Interviewer: The target is a HEAT repeat domain-containing protein from a Chloroflexota bacterium: MNSLIHAGMNIVLSQYEPENSDVEHRFIELLTFSSFDEIVELLDWIDARYWTEFPIWARNLIYRLTCLLEPQNIAIRDRAAMGLRSFGPDWDDEADRLETEAGRLRMNSKEIRYAH

The starting nanobody, numbered sequentially along its chain, is: QVQLQESGGGLVQAGGSLRLSCAASGRITDHYVVGWFRQAPGKEREFVAAINWNGGYTNYADSVKGRFTISRDNAKNTVYLQMNSLKPEDTAVYYCAAFDSRDRGGYFKYWGQGTQVTVSS

The predicted pose of the binder on its target:
Amino acid sequence: MNSLIHAGMNIVLSQYEPENSDVEHRFIELLTFSSFDEIVELLDWIDARYWTEFPIWARNLIYRLTCLLEPQNIAIRDRAAMGLRSFGPDWDDEADRLETEAGRLRMNSKEIRYAH
Amino acid sequence: QVQLQESGGGLVQAGGSLRLSCAASGRITDHYVVGWFRQAPGKEREFVAAINWNGGYTNYADSVKGRFTISRDNAKNTVYLQMNSLKPEDTAVYYCAAFDSRDRGGYFKYWGQGTQVTVSS
């Protein structure tokens, strides 16, 4: 099992306990030191098992880091923007920013797409 | 509460080396993470490397693995980025950034002003 997924489980479980700072600290630290592939595994696990239960602040952190790790990845920006919009309007500004970034990346690649 | 200042940027030929420094002031605790980011003109900012203040963990972007090494000196409150085998593609403004991992709203909250690295062919 991916250590990051285990830390994500602990975030979900700890939402019902007081004084959860150590669990959040561990997750944030592990996330920062994980590979892109490990983080995508976590996102897949969240989407499959814990869509409604995984905290929004933590999802936003995951989305921010994946975009920083892969600055040319259009698909991860689309996924992040779609995910953020589904949690209500508080995150719409960040989703707008990601959609703008994805749009710029698409425009930069359009000539290549037609060159086959 | 935390202030960061980069130094060590400059012009270097391809294949050369350069060491960047990030001097931190203010309250730095063992829960802090320090990272390096870079941004070339017309491109999105990208992650380069990170280290936690206690030195137990490091992370690197795939594009720099094996060429760049992040380290820290506790006595000097300073994080270093050793950049070897430099390529023209490494040309960018390099930023030091930091956050307290206990502050979930403050992910890479603190930023330096940046230092220019230019790698000529």

Designer: All structures and binding effects here come from computer models, and none is an experimental finding.

Interviewer: What's the effect of the binder mutation A50->R on binding?

Designer: Negative, and strongly so in the prediction. A50, in CDR2, rests against the target's F33. With arginine there, the model finds no reliable way to dock the binder, probably because a long, charged side chain cannot fit the space a methyl group fills. The start remains the working design.

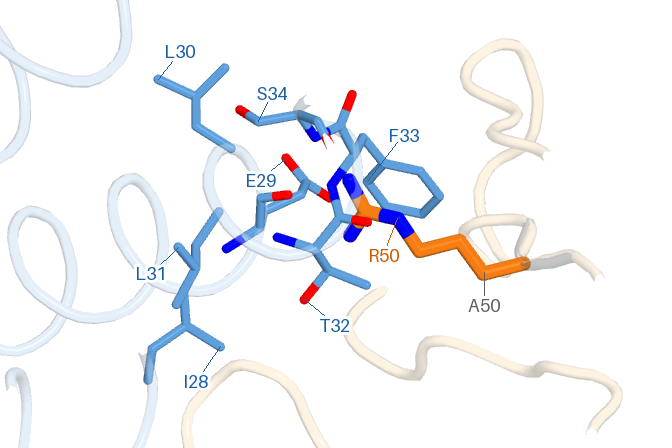
A50->R overlaid on the earlier pose near target T32, F33 and S34, with the old side chain gray, the new one orange and target residues blue. Only one of the repeated predictions is pictured each time, with dashes for its possible hydrogen bonds; the text follows the consensus of the predictions, so the two can differ.

Interviewer: Does R104->T in the binder's CDR3 gain affinity?

Designer: No, predicted affinity is about unchanged. The arginine lies against target E24 and W57 and forms a salt bridge with E24. Threonine gives up the bridge but touches both residues and adds target I28, which may compensate. Arginine stays.

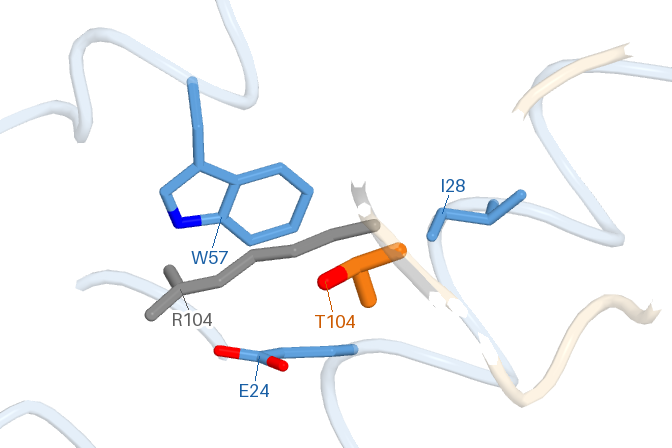
R104->T beside target E24, I28 and W57.

Interviewer: What would you expect from A50->V?

Designer: Expect much weaker binding. Valine is hydrophobic and only modestly larger, yet alanine's contact with target F33 gives way to an uncertain binding arrangement. That suggests size alone is enough to cause trouble here, so alanine stays.

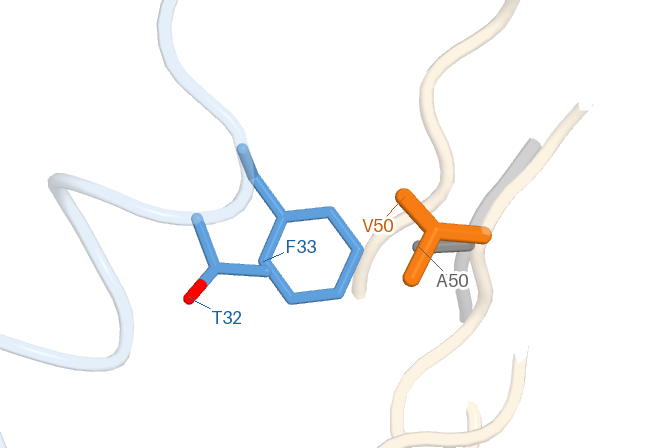
A50->V beside target T32 and F33.

Interviewer: After R104->Y in the binder, does binding go down?

Designer: Yes, the prediction falls sharply. Arginine's contacts with target E24 and W57 are replaced by no dependable complex at all. A broad, rigid ring may fit poorly where a flexible chain or a small threonine can sit. The working design is still the start.

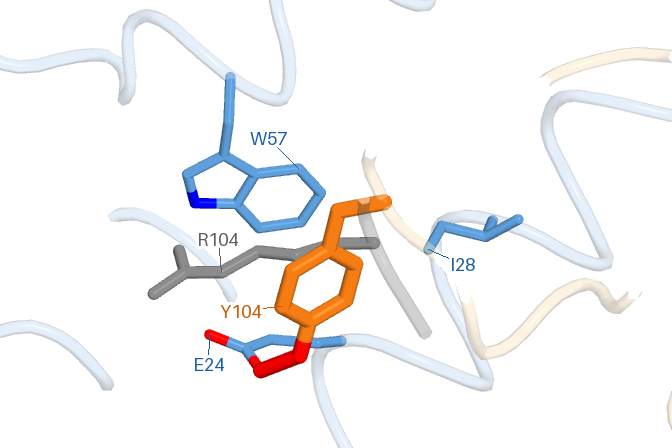
R104->Y beside target E24, I28 and W57.

Interviewer: Judge the H31->D variant: does binding drop?

Designer: No, predicted binding climbs. In CDR1, H31 touches target H25 and hydrogen-bonds to it, while aspartate keeps only the touch. A carboxylate could suit a neighboring histidine, especially a protonated one, but the contacts alone don't explain the gain. This becomes the working design.

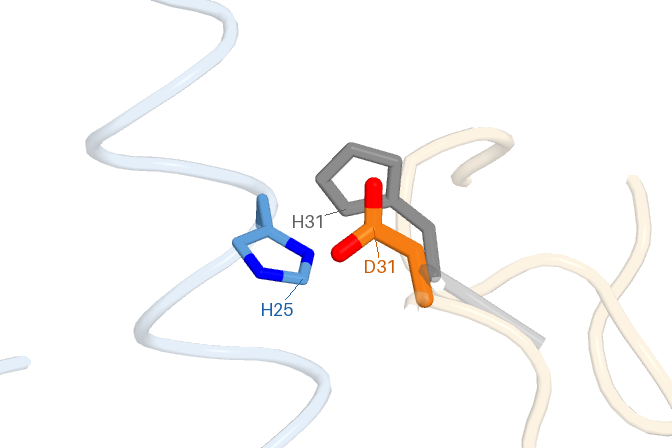
H31->D beside target H25.

Interviewer: Is the variant combining D31->Y, Y57->R and S101->V a gain or a loss?

Designer: Seemingly neither; the model makes it a wash. Position 31 leaves target H25. In CDR2, position 57 keeps target F33 but loses E29 and a hydrogen bond to R26. In CDR3, position 101 trades a hydrogen bond to target H25 for contact with E29. Elsewhere, binder G42 gains a backbone hydrogen bond to the target's R104, and binder R102 loses a salt bridge to target D22. Gains and losses may cancel, and none of the three is kept.

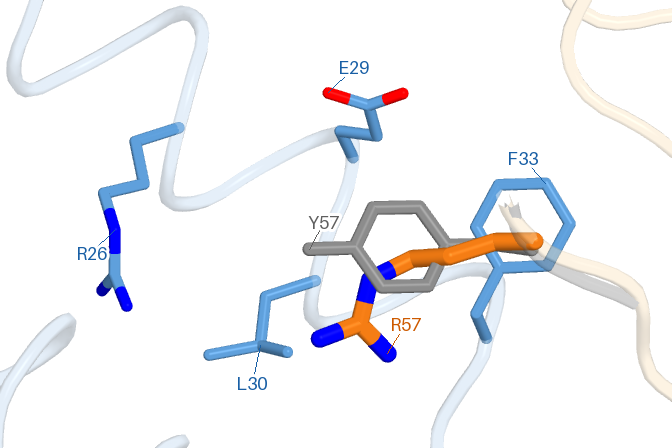
Y57->R beside target R26, E29, L30 and F33.

Interviewer: What's the effect of Y57->V?

Designer: Negative, by the prediction. The tyrosine spans target E29 and F33 and hydrogen-bonds to R26, whereas valine reaches only F33. The shorter side chain probably covers too little of this surface, so tyrosine stays.

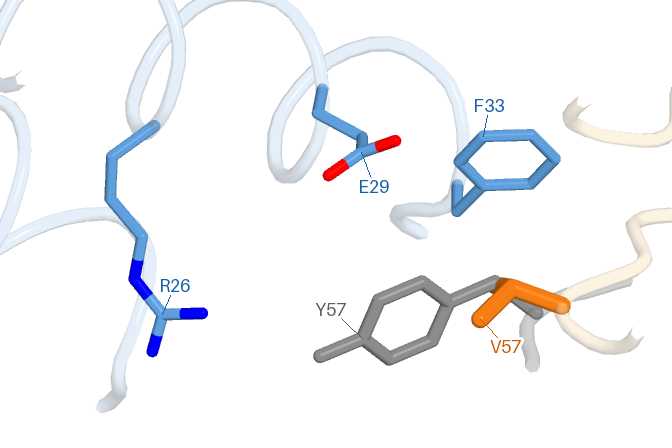
Y57->V beside target R26, E29 and F33.

Interviewer: Does the binder's R104->I improve affinity?

Designer: No, computed affinity stays about the same. Like threonine, isoleucine loses the salt bridge while touching target E24, I28 and W57. Both branch close to the backbone, and that shape seems able to substitute packing for charge pairing. The working design keeps arginine.

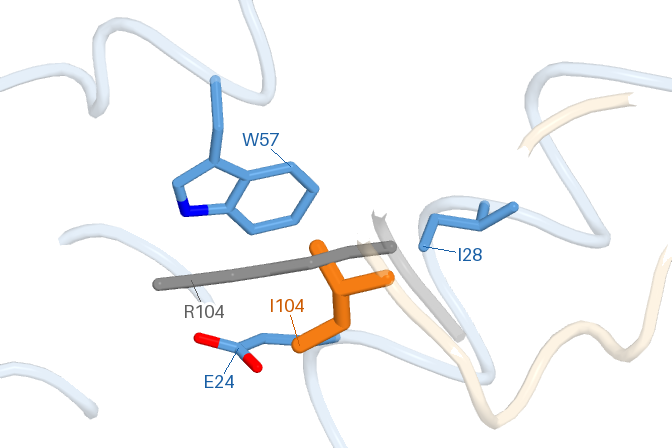
R104->I beside target E24, I28 and W57.

Interviewer: What would you expect from I51->F, T58->W and N59->F together?

Designer: Much weaker binding, according to the model, which cannot place this variant with confidence. In CDR2, I51 and T58 only graze target F33, while N59 lies against it and hydrogen-bonds to the backbone of target T32 and S34. Phenylalanine cannot make those bonds, and three large rings may crowd the loop. No single mutation can be blamed, and all are dropped.

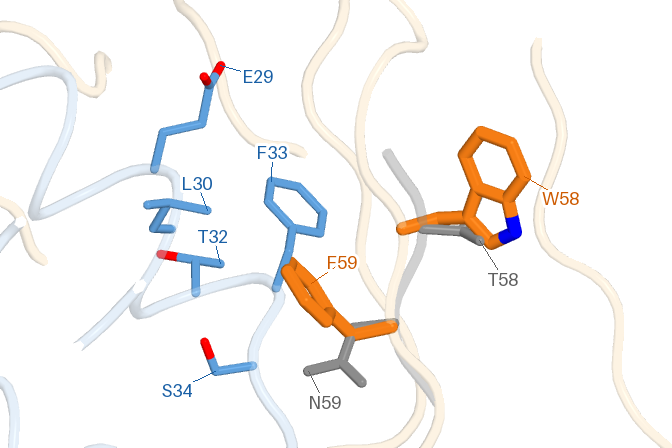
N59->F and T58->W overlaid on the earlier pose near target T32, F33 and S34.

Interviewer: After S101->L, does binding go down?

Designer: No, it goes up in the prediction. Serine hydrogen-bonds to target H25, while leucine settles against I28 and E29. Binder D31 loses its contact with target H25, and binder R102 its salt bridge to D22. Covering the nonpolar surface around target I28 apparently outweighs those losses. L101 joins D31 in the working design.

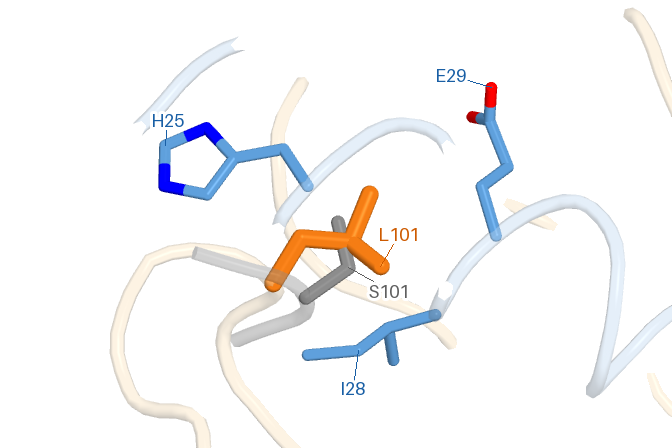
S101->L beside target H25, I28 and E29.

Interviewer: Judge Y107->L: does binding drop?

Designer: No, modelled binding holds steady. This CDR3 tyrosine touches target I28 and L61 and hydrogen-bonds to T32. Leucine instead sits among L61, R64, L65 and L68, with a backbone hydrogen bond to R64. Binder D31 re-engages target H25, binder E44 moves from target E101 to L105, and binder F47 loses its packing against L68. It looks like an even exchange, and the variant is not adopted.

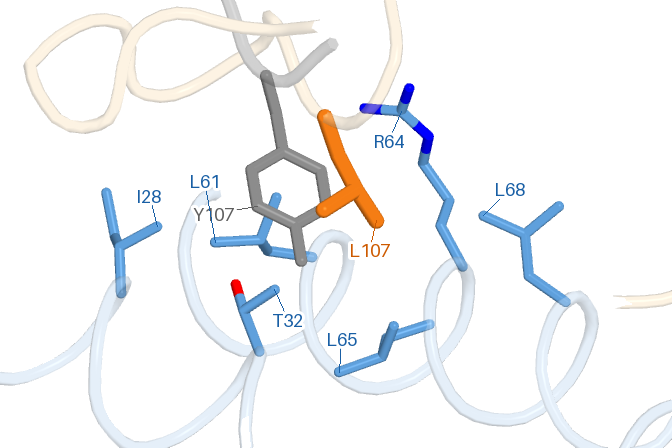
Y107->L among target I28, T32, L61, R64, L65 and L68.

Interviewer: Is D30->E with G56->D and Y107->L a gain or a loss?

Designer: Seemingly a gain, as computed. Leucine again moves position 107 into the target's L61, R64, L65 and L68 patch. Binder D31 hydrogen-bonds to target H25, L101 adds H25, and F99 adds T32. Binder E44 leaves the like-charged target E101, though binder F47 loses a backbone hydrogen bond to L68.

Position 30 in CDR1 and position 56 in CDR2 have no lasting target contact before or after. Since Y107->L alone is neutral, one or both presumably help indirectly, but the contacts don't show how. All three enter the working design.

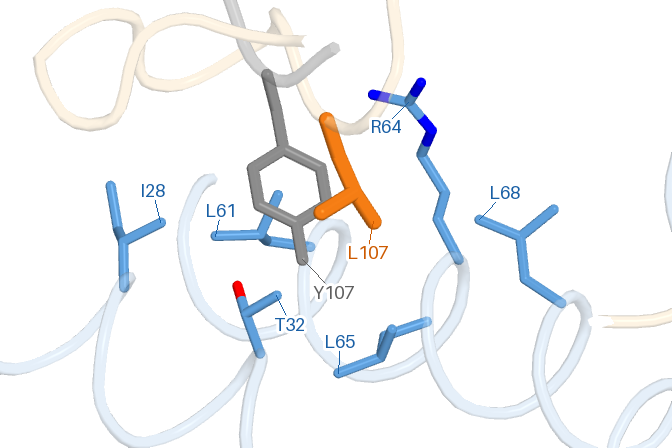
Y107->L, within the triple variant, among target I28, T32, L61, R64, L65 and L68.

Interviewer: What's the effect of combining A50->D, F99->L and L107->V?

Designer: Negative, with a large predicted loss and no trustworthy docking. Beforehand, A50 meets target F33, CDR3's F99 covers target I28 and T32, and L107 fills the leucine-rich patch. Aspartate fits the pattern of larger residues faring badly at 50, but shrinking the two hydrophobic side chains could also matter. None is carried forward.

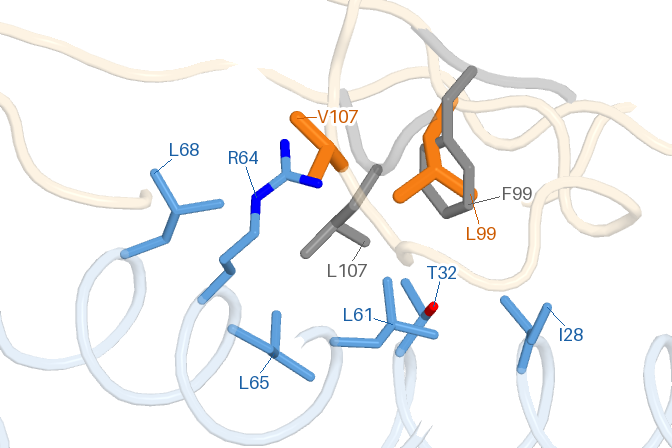
L107->V and F99->L overlaid on the earlier pose near target I28, T32, L61, L65 and L68.

Interviewer: Does D31->I gain affinity?

Designer: No, it reduces predicted affinity. Aspartate touches and hydrogen-bonds to target H25, whereas isoleucine makes no stable contact. Binder L101 also loses H25, R102 loses its restored bridge to target D22, and L107 loses its hydrogen bond to target R64. A small polar residue may help seat the neighboring loop, although the earlier neutral variant with Y31 suggests its loss can be offset. Aspartate stays.

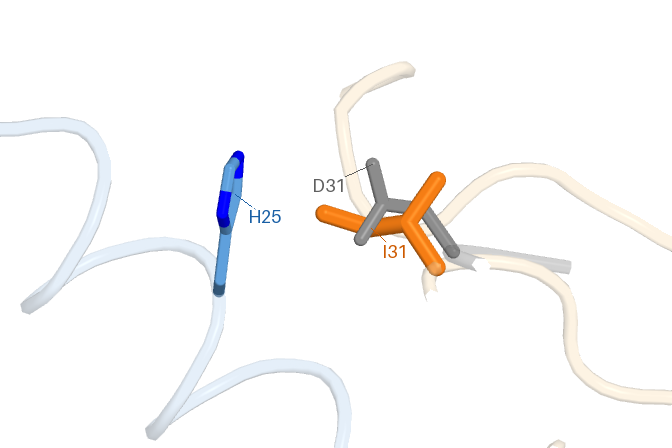
D31->I beside target H25.

Interviewer: What would you expect from K109->L?

Designer: Expect weaker binding. Neither residue at this CDR3 position holds a contact with the target, but binder L107 slips off target L68. The lysine may support the loop's shape, though the contacts give little to go on. It stays.

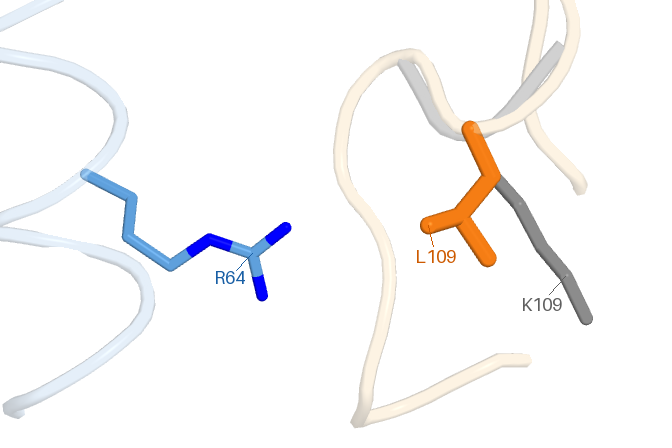
K109->L near target R64.

Interviewer: After the binder's R104->H, does binding go down?

Designer: Yes, it goes down in the model. Histidine keeps target W57 but turns the E24 salt bridge into a hydrogen bond, and binder F99 loses target I28. Unlike threonine and isoleucine, it gains no I28 contact to offset the missing charge, which may explain the difference. Arginine stays.

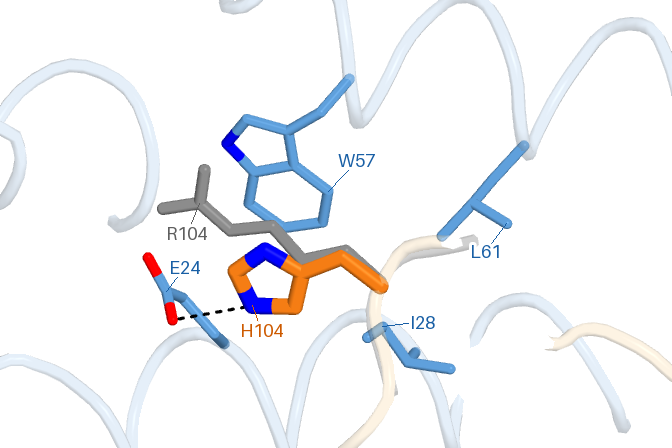
R104->H beside target E24, I28, W57 and L61.

Interviewer: Judge the binder's R104->E: does binding drop?

Designer: Yes, predicted binding drops. Glutamate puts a negative charge beside target E24, where arginine forms a salt bridge, and loses W57. Binder L107 also lets go of target L61 and R64, so repulsion plausibly displaces more of the loop. The working design is unchanged.

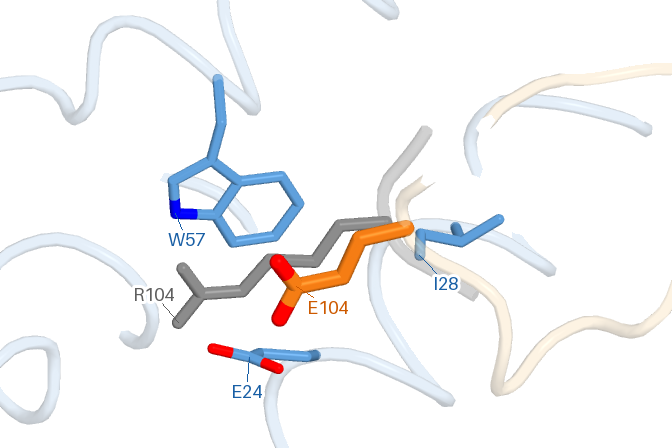
R104->E beside target E24, I28 and W57.

Interviewer: Is the binder variant with N52->I, Y57->V and R104->L a gain or a loss?

Designer: Seemingly a large loss, with no convincing modelled complex. In CDR2, N52 hydrogen-bonds to target E29 and touches F33, and Y57 covers both, while binder R104 pairs with target E24. The replacements cannot make those polar interactions. Y57->V is already unfavorable alone, but each mutation's share here is unknown, and none is kept.

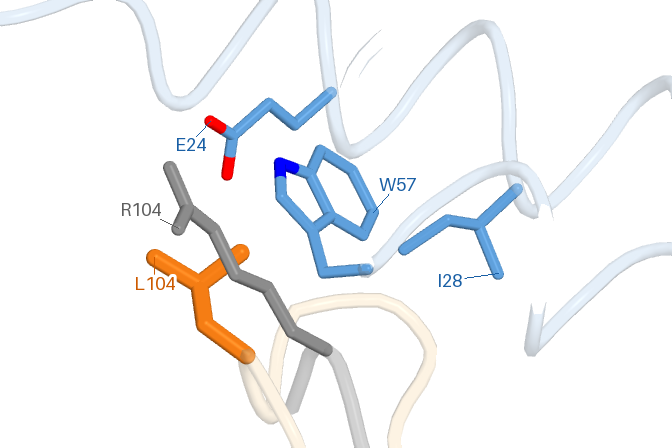
R104->L overlaid on the earlier pose near target E24, I28 and W57.

Interviewer: Which design comes out best overall?

Designer: The one carrying D30->E, H31->D, G56->D, S101->L and Y107->L. It is predicted to bind far better than the start, with a confidently modelled interface. Its sequence is: QVQLQESGGGLVQAGGSLRLSCAASGRITEDYVVGWFRQAPGKEREFVAAINWNGDYTNYADSVKGRFTISRDNAKNTVYLQMNSLKPEDTAVYYCAAFDLRDRGGLFKYWGQGTQVTVSS

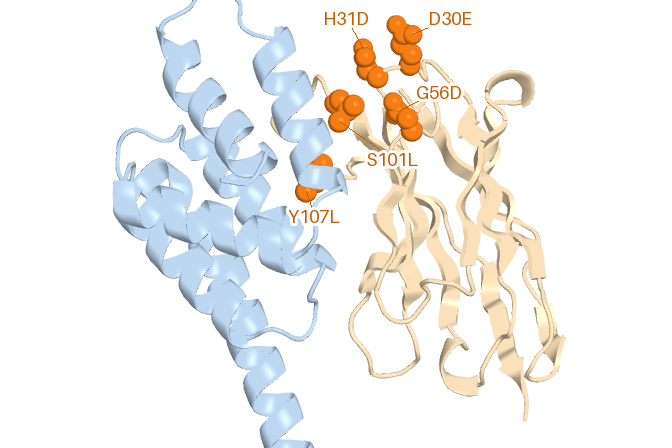
The whole final complex, with the target pale blue, the binder pale orange and side chains that differ from the start as orange spheres.

Interviewer: What does this target want from a binder?

Designer: The predictions favor a close fit around target F33, supplied by binder V33, A50, N52, Y57 and N59. That means alanine at 50, a long aromatic side chain at 57, and hydrogen-bonding partners at 52 and 59 for target E29 and the nearby backbone.

They also favor hydrophobic CDR3 residues along the target's helices: F99 and L101 over I28, and L107 among L61, L65 and L68, preferred alongside E30 and D56. Binder framework residues F37 and F47 extend that cover to target L68 and L69, while binder E44 pairs with the target's R104.

At the polar edge, the model prefers binder D31 by target H25, with binder R102 and R104 facing target D22 and E24. Threonine or isoleucine serves about equally at 104. It disfavors enlarging position 50, rings or negative charge at 104, isoleucine at 31, valine at 57, and leucine at 109, even though that position has no steady hold on the target.